# Mutating a nanobody against a DUF2147 protein

The target is a DUF2147 domain-containing protein from Hyphomicrobiales, possibly a single domain of it. Its binding site combines strands and loops, with hydrophobic side chains set among positively charged ones.

Target sequence: MKKRIAVAFTLALAPAAACAETWMVVEGVDGKVKGSWTVNVAGPAINGAAAMKTERGMAVTYKVAGNAQGDNYVIQRIQPSDGVACTYVGKAAGPKAIKGTANCGRDNVRWTALRTN

Starting nanobody: QVQLVESGGGLVQAGGSLRLSCAASGSTSGIDAMGWYRQAPGKQRELVAAIVFGDIIIYADSVKGRFTLSRDNAKNTVYLQMNSLKPEDTAVYYCNVEKERDYWGQGTQVTVSS

Structure prediction before any mutation:
């Protein structure tokens, strides 16, 4: 008596190639903390990861989560590697540029992003 | 309206240097960003360097330390000094001005031979 083994293949559709936006970001008292945010924008929602370096080359990494409402942006650090919580508040200045501030406890510093796509 | 005039491209051997310039004319008040993008065949256009909000200079990681963006304060002109050029820098380089919309130059070819 032979048992038949049925093997079901699930056809997994490859997802369409999704591109995250890269934002080139500058922040800090004198603009010396620079790097990139790799973000996904879904409607008003912004989520992503940041890879930043200080002037001396120290890496600072964090996730970002926030929203855009019209020209206004509010974004927060999530799990920052340096333990510094910041809220970014900005306003679109044109098709790609965002100008604002980073509020990091006692310090409020310039924050600028250029959306490169 | 803003008009952009690019110059300085060409053919150079690896390790060499080129200097690109871009002059903006027309309605040039209120420029939020000015700089350079590049596009190699079959690739997406990518940022090279830009001056944002008049005083903040941003570089792509792939060119940092080799390329220098500068501005003539009396003119709406930016310069891209490209040193230690590599074959990977071969692309059409586009001047970009961001104001109420994006303005683009026609592009200048940079070719780096090995």
């Amino acid at each position: 008596m032979k048992k038949r083994i049925a093997v079901a293949f699930t056809l997994a559709l490859a997802p369409a190639a999704a591109c995250a936006e890269t934002w080139m970001v500058v922040e800090g008292v004198d603009g010396k903390v620079k790097g990139s945010w790799t973000v996904n924008v879904a409607g008003p929602a912004i989520n992503g990861a940041a890879a930043m370096k200080t002037e001396r080359g120290m890496a600072v990494t964090y996730k970002v989560a926030g929203n855009a409402q019209g020209d206004n942006y509010v974004i927060q650090r999530i799990q920052p590697s340096d333990g510094v919580a910041c809220t970014y508040v900005g306003k679109a200045a044109g098709p790609k540029a965002i100008k604002g501030t980073a509020n990091c406890g006692r310090d409020n510093v310039r924050w600028t992003a250029l959306r490169t796509n | 309206q803003v008009q952009l005039v690019e110059s300085g491209g060409g053919l150079v051997q690896a390790g060499g240097s080129l200097r690109l310039s871009c002059a903006a004319s027309g309605s040039t008040s209120g420029i939020d960003a000015m700089g350079w993008y590049r596009q190699a065949p079959g690739k997406q256009r990518e940022l090279v360097a830009a001056i944002v909000f008049g005083d903040i200079i941003i570089y792509a990681d792939s060119v940092k330390g080799r390329f220098t963006l500068s501005r003539d304060n009396a003119k709406n002109t930016v310069y891209l000094q490209m040193n230690s050029l590599k074959p990977e820098d071969t692309a059409v380089y586009y001047c970009n001005v961001e104001k109420e919309r994006d303005y683009w130059g026609q592009g200048t070819q940079v070719t780096v031979s090995s």

All structures and binding outcomes here are computed, not measured in experiments. Numbering is sequential along each chain, with no antibody scheme, and every mutation is in the binder. Each trial starts from, and is compared with, the best design so far, called the parent.

## Trial 1: N96Q and E98Y

In the binder's CDR3, Asn96 hydrogen-bonds to target Lys96, while Glu98 salt-bridges that lysine and bonds to the backbone of its loop. Would N96Q with E98Y be a gain or a loss for binding?

Result: A predicted loss, so the parent stays. No reliable bound pose emerges. Losing the acid beside the lysine is a plausible cause, though either mutation could contribute.

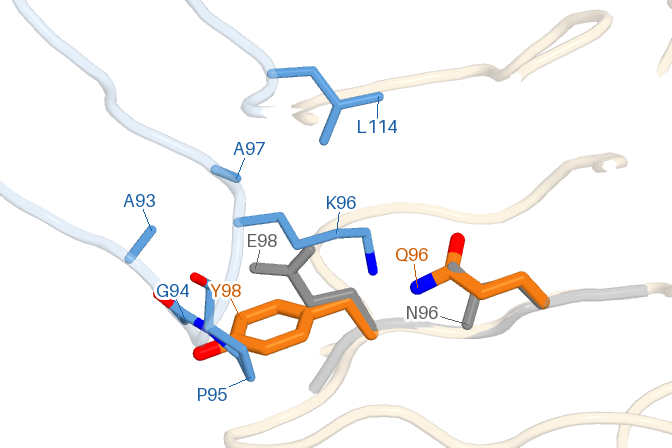
E98Y and N96Q are overlaid on the parent's pose near target Lys96 and Ala97, with old side chains gray, new ones orange and target residues blue. Here and below, any dashes link polar atoms that lie close in one sampled model; the description keeps to bonds found in a majority of the models.

## Trial 2: D32E and V52P

Binder Asp32 in CDR1 rests against target Ala93, and binder Val52 in CDR2 grazes target Thr112 and Leu114. How do D32E and V52P affect recognition?

Result: Predicted recognition suffers greatly, and both are dropped. The variant cannot be placed with confidence. Proline restricts the backbone and may distort CDR2.

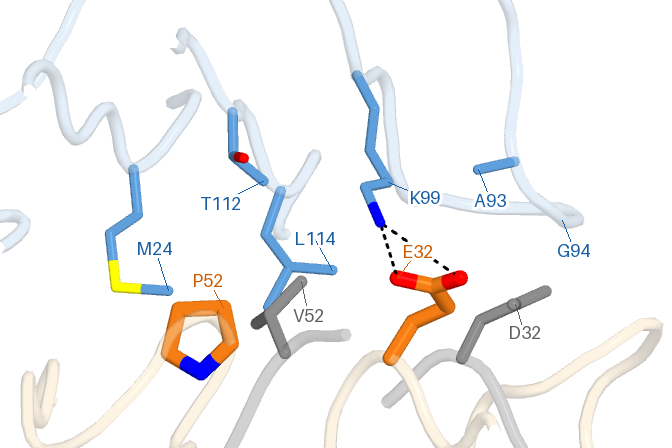
D32E and V52P are shown near target Ala93, Thr112 and Leu114.

## Trial 3: Y59F and N96A

Binder Tyr59 in CDR2 brushes target Met24, and binder Asn96 bonds to target Lys96. Good or bad for binding: Y59F with N96A?

Result: Bad, by prediction, and the parent stands. The pose is uncertain, but alanine's side chain cannot hydrogen-bond to the lysine, which may matter.

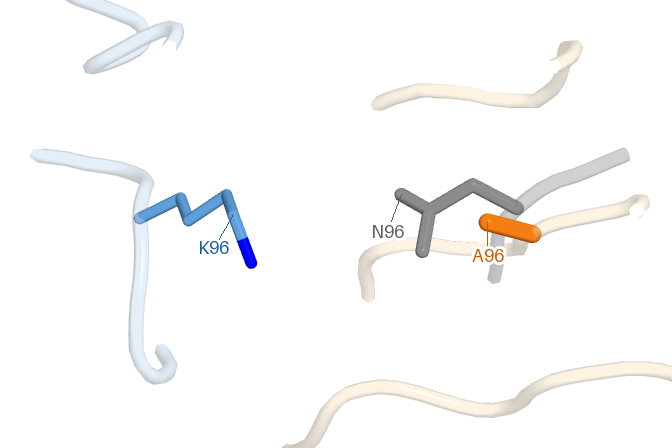
N96A is shown beside target Lys96.

## Trial 4: I57P and R101K

Binder Ile57 in CDR2 and Arg101 in CDR3 only skim target Lys34 and Pro95, respectively. Would I57P with R101K be a step backward?

Result: No, a predicted step forward, and this becomes the parent. Pro57 makes a backbone hydrogen bond to target Lys34, binder Ala33 meets target Leu114, and Lys101 stays peripheral. Proline may favor a useful backbone shape, although its effect is not isolated.

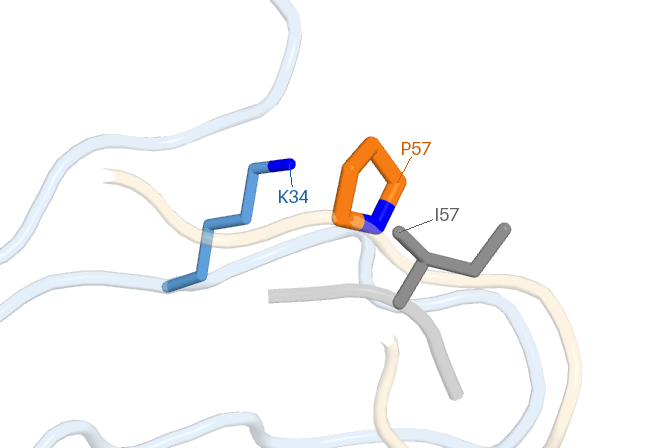
I57P is shown beside target Lys34.

## Trial 5: I56Y and Y59K

Binder Ile56 in CDR2 lies against target Val26, Asp30 and Gly31, while Tyr59 grazes target Met24. Would I56Y with Y59K be a gain or a loss?

Result: A large predicted loss, so neither is kept. There is no dependable pose. Tyrosine might crowd the interface, or lysine might suit this basic site poorly.

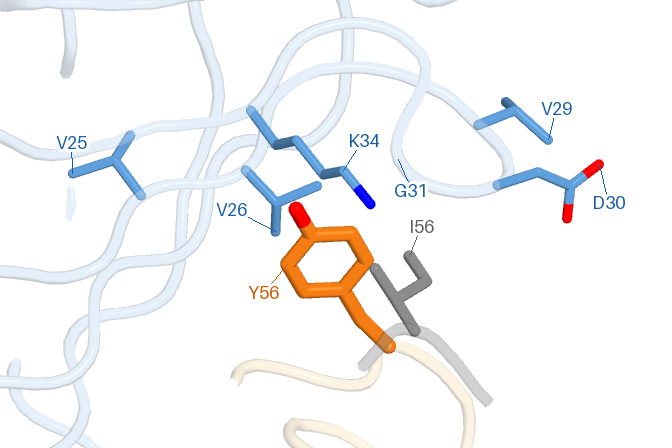
I56Y is shown near target Val26, Asp30 and Gly31.

## Trial 6: D32Y and D102T

In this parent, binder Asp32 salt-bridges target Lys99, and Asp102 in CDR3 pairs with target Lys96. What do D32Y and D102T do to recognition?

Result: Predicted recognition looks essentially the same, and the parent stays. Tyr32 lies along the target's Gly94–Ala97 loop and bonds to its backbone, while Thr102 hydrogen-bonds to target Lys96. These gains may offset the lost salt bridges and the hydrogen bonds that binder Asn96 and Glu98 no longer make to that lysine.

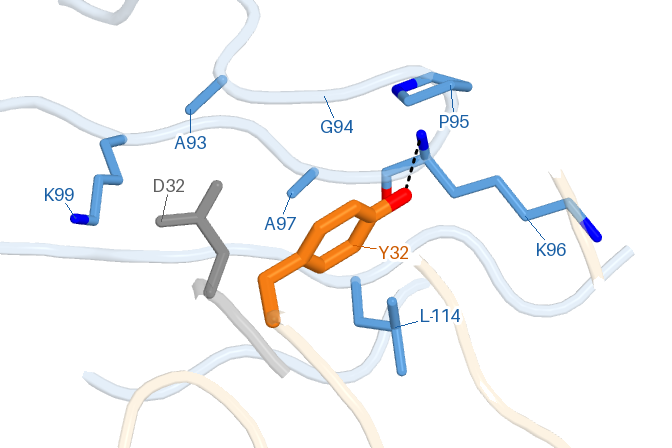
D32Y is shown along target Ala93–Ala97 and Lys99.

## Trial 7: E98W

Binder Glu98 holds the target's Gly94–Ala97 loop through packing, backbone hydrogen bonds and a salt bridge. Good or bad for binding: E98W?

Result: Very bad in the prediction, and it is discarded. No convincing pose is found. Tryptophan is bulky and uncharged, so it probably cannot replace the carboxylate's grip.

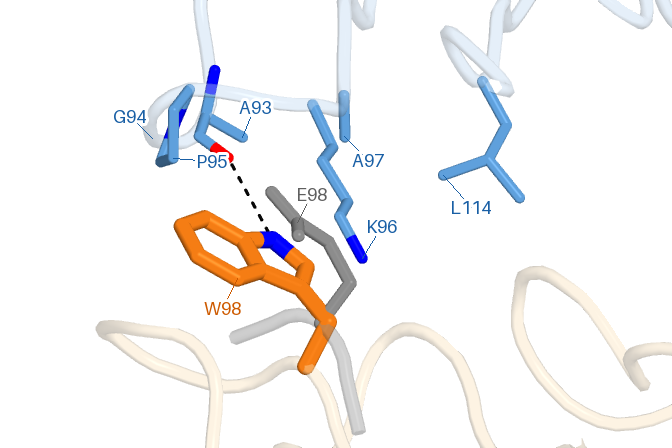
E98W is shown beside target Gly94–Ala97.

## Trial 8: F53L and P57D

Binder Phe53 in CDR2 contacts target Val26 and Arg110–Thr112, and Pro57 bonds through its backbone to target Lys34. Would F53L with P57D be a step backward?

Result: Yes, predicted binding worsens, and both are dropped. Leu53 retains only target Thr112, and Asp57 loses the hydrogen bond. Either reduced packing or the change at position 57 could be responsible.

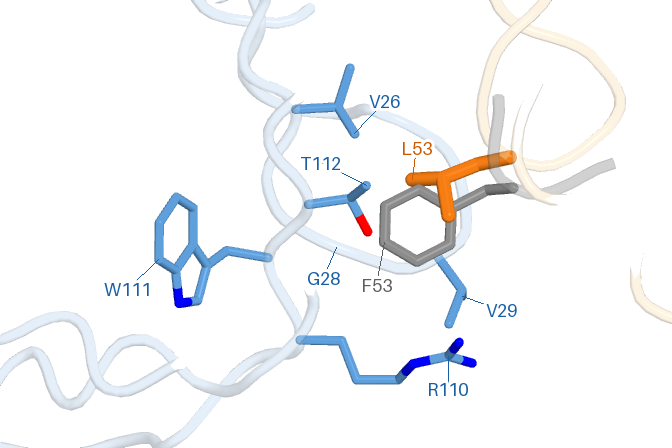
F53L is shown near target Val26 and Arg110–Thr112.

## Trial 9: D32I and D102Y

Binder Asp32 and Asp102 pair with target Lys99 and Lys96, respectively. Would D32I with D102Y be a gain or a loss?

Result: A large computed loss, leaving the parent in place. The binding mode is unresolved. Both acids are gone, presumably without the compensation seen in trial 6.

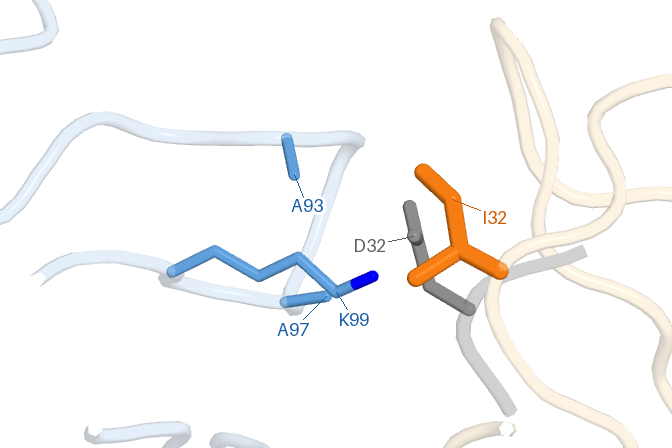
D32I is shown near target Ala93, Ala97 and Lys99.

## Trial 10: D32N and E98D

Binder Asp32 touches target Ala97 and Lys99, while Glu98 grips the loop around target Lys96. How does recognition respond to D32N with E98D?

Result: Predicted recognition improves greatly, giving a new parent. Asn32 trades its salt bridge for a hydrogen bond to the backbone of target Ala93. Asp98 keeps the salt bridge and backbone bonds, and binder Phe53 gains target Ala93, Ala97 and Ile98. The amide and shorter acid may seat the binder more snugly, but neither can be credited alone.

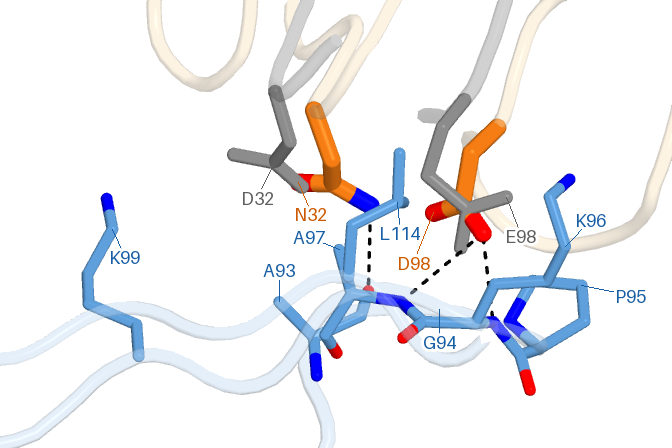
E98D and D32N are shown near target Ala93–Ala97 and Lys99.

## Trial 11: I56F

Binder Ile56 now only skims target Lys34. Good or bad for binding: I56F?

Result: Neither, by prediction, so isoleucine stays. Phe56 reaches target Asp30 and Gly31, which probably offer an aromatic ring little hydrophobic surface.

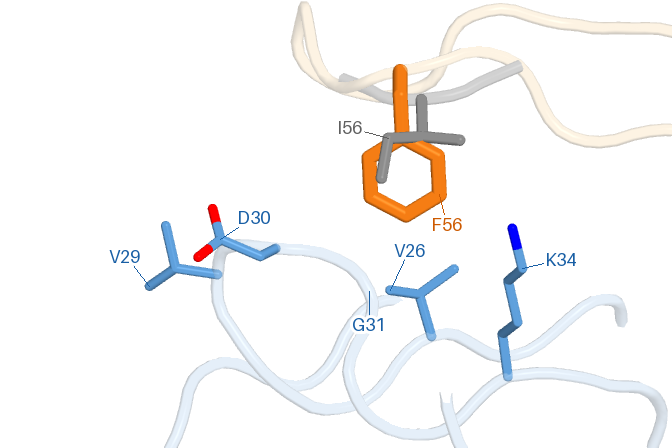
I56F is shown near target Asp30, Gly31 and Lys34.

## Trial 12: N32M and N96Q

Binder Asn32 bonds to the backbone of target Ala93, and binder Asn96 to target Lys96. Would N32M with N96Q be a step backward?

Result: Yes, predicted binding worsens sharply, and neither is kept. Both new side chains touch those partners without hydrogen bonding, and binder Phe53 leaves target Ala93, Ala97 and Ile98. New CDR2 contacts with target Lys99 and Thr112 apparently cannot compensate, suggesting that the short amides fit better.

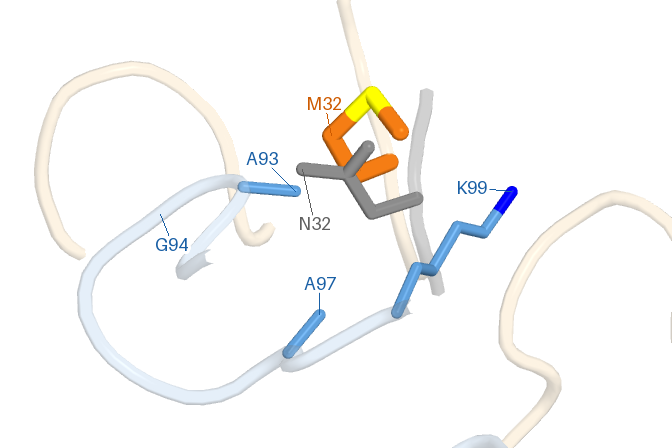
N32M is shown near target Ala93 and Ala97.

## Trial 13: D55Q and D98W

Binder Asp55 in CDR2 salt-bridges target Arg110, as binder Asp98 does target Lys96. Would D55Q with D98W be a gain or a loss?

Result: A large predicted loss, and the parent stands. No trustworthy pose results. Trial 7 makes tryptophan the likelier cause, though removing the other acid may add to it.

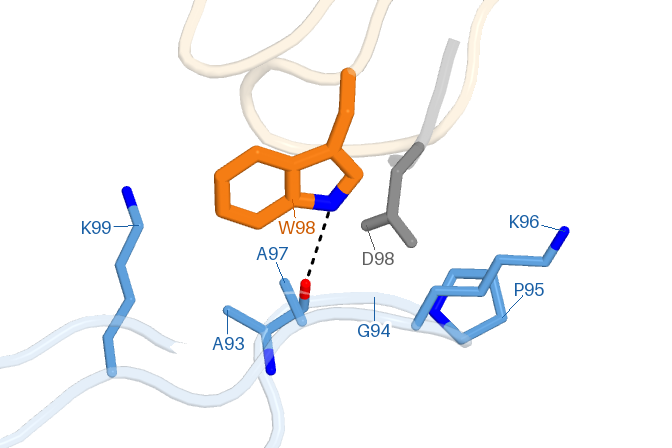
D98W is shown near target Lys96 and Ala97.

## Trial 14: P57T

Binder Pro57 now makes only glancing contact with target Lys34. What is the effect of P57T on recognition?

Result: Predicted recognition improves, and this becomes the parent. Thr57 also scarcely reaches the lysine, so its own contacts do not explain the gain. Binder Val52 and Ile56 settle against target Thr112, with Ile56 also meeting target Arg110, perhaps because CDR2 is freer to adjust.

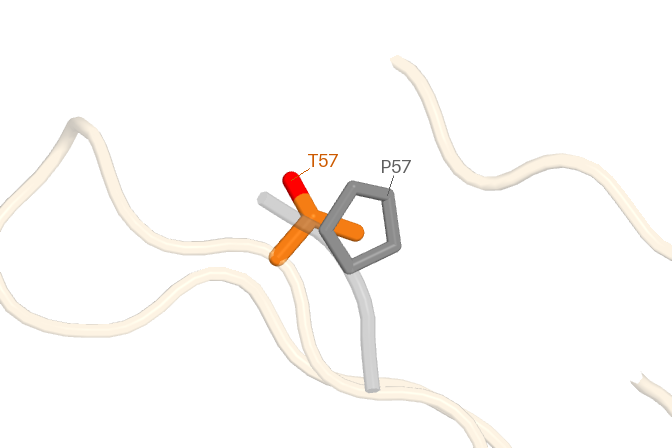
P57T is shown with no target residue close enough to draw.

## Trial 15: F53D and D55N

Binder Phe53 nestles among target Ala93, Ala97, Ile98, Lys99 and Thr112, while binder Asp55 pairs with target Arg110. Good or bad for binding: F53D with D55N?

Result: Neither good nor bad in the prediction, so the parent stays. Asp53 salt-bridges target Lys99 and hydrogen-bonds to target Thr112, and binder Asn32 also bonds to that lysine. These polar contacts may balance the lost ring packing and arginine pairing.

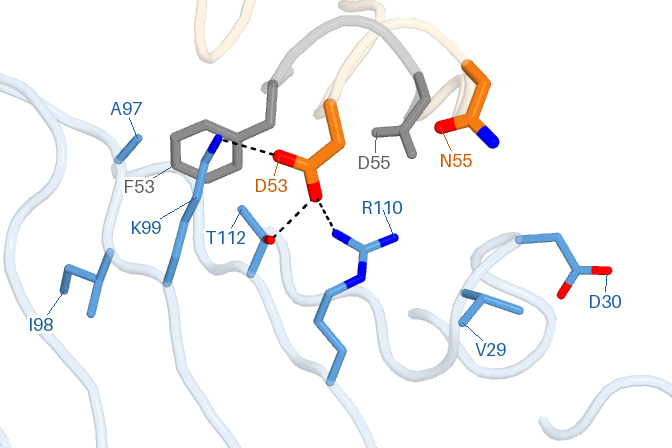
F53D and D55N are shown near target Lys99, Arg110 and Thr112.

## Trial 16: D55N and E100D

Binder Asp55 pairs with target Arg110, and Glu100 in CDR3 brushes target Pro95. Would D55N with E100D be a step backward?

Result: Yes, modelled binding worsens, and both are dropped. Asn55 has no stable partner, binder Ile56 leaves target Arg110 and Thr112, and binder Asp100 remains marginal. The lost salt bridge is the likely cause, here with no new one to replace it.

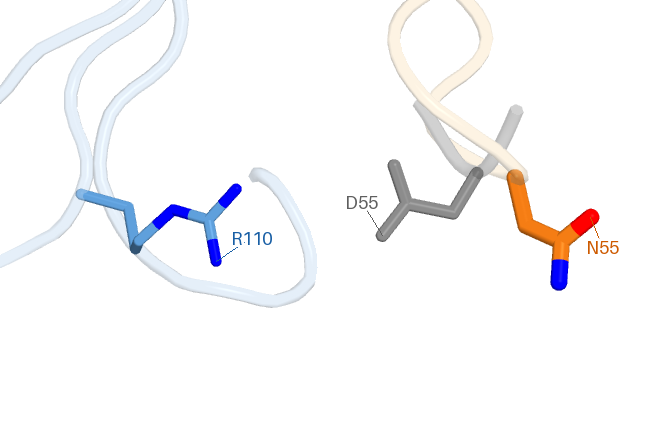
D55N is shown beside target Arg110.

## Trial 17: F53Y

Binder Phe53 sits between target Ala93, Ala97–Lys99 and Thr112. Would F53Y be a gain or a loss?

Result: A predicted loss, so phenylalanine stays. Tyr53 keeps only target Thr112, and binder Asp55 loses its salt bridge. The added hydroxyl probably fits this largely nonpolar patch poorly and displaces the ring.

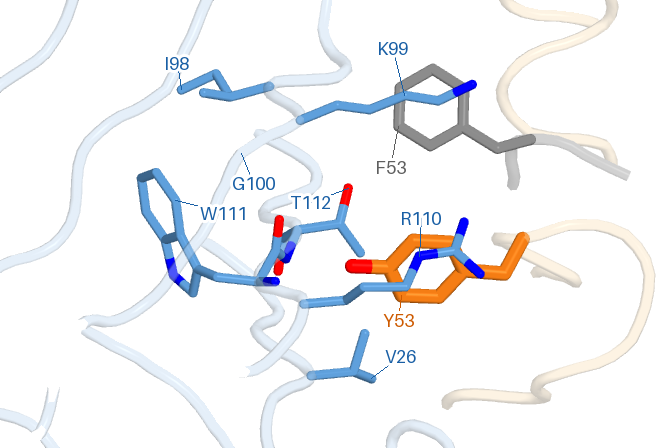
F53Y is shown near target Ile98, Lys99, Arg110 and Thr112.

## The final design: D32N, I57T, E98D and R101K

The best design comes from trial 14. It has a confidently modelled interface and is predicted to bind far better than the start.

Final sequence: QVQLVESGGGLVQAGGSLRLSCAASGSTSGINAMGWYRQAPGKQRELVAAIVFGDITIYADSVKGRFTLSRDNAKNTVYLQMNSLKPEDTAVYYCNVDKEKDYWGQGTQVTVSS

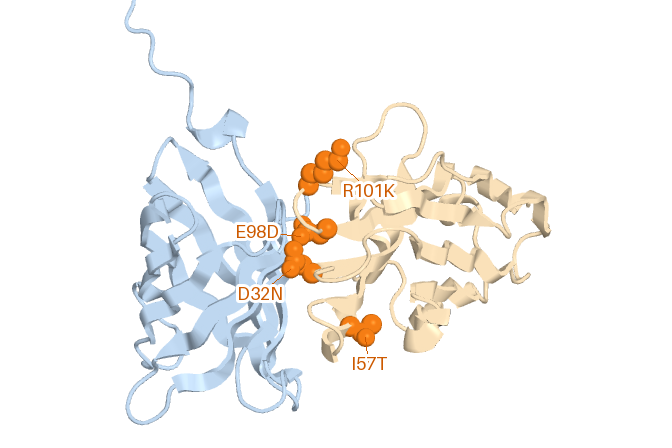
The whole final complex shows the target in pale blue and the binder in pale orange, with side chains that differ from the start as orange spheres.

## What does this target want from a binder?

The predictions favor a polar grip on target Lys96 and its loop, supplied by binder Asn96, Asp98 and Asp102. A short acid at binder position 98 together with asparagine at 32 does best, with both bonding to the target's backbone.

In CDR2, they favor Phe53 against the patch around target Ala97 and Asp55 opposite target Arg110, although Asp53 with Asn55 is a comparable alternative. Threonine at 57 seems to help indirectly. Binder Ile56 and Ile58 cover target Val26, while framework Tyr37 and Leu47 rest against target Thr116. Of these last positions, only 56 is tested.

The predictions argue against tryptophan at binder position 98 and tyrosine at 53. Paired mutations give less direct warnings against replacing Asn96, putting proline at 52 or a nonpolar side chain at 32, combining Tyr56 with Lys59, and removing interface acids without new polar contacts.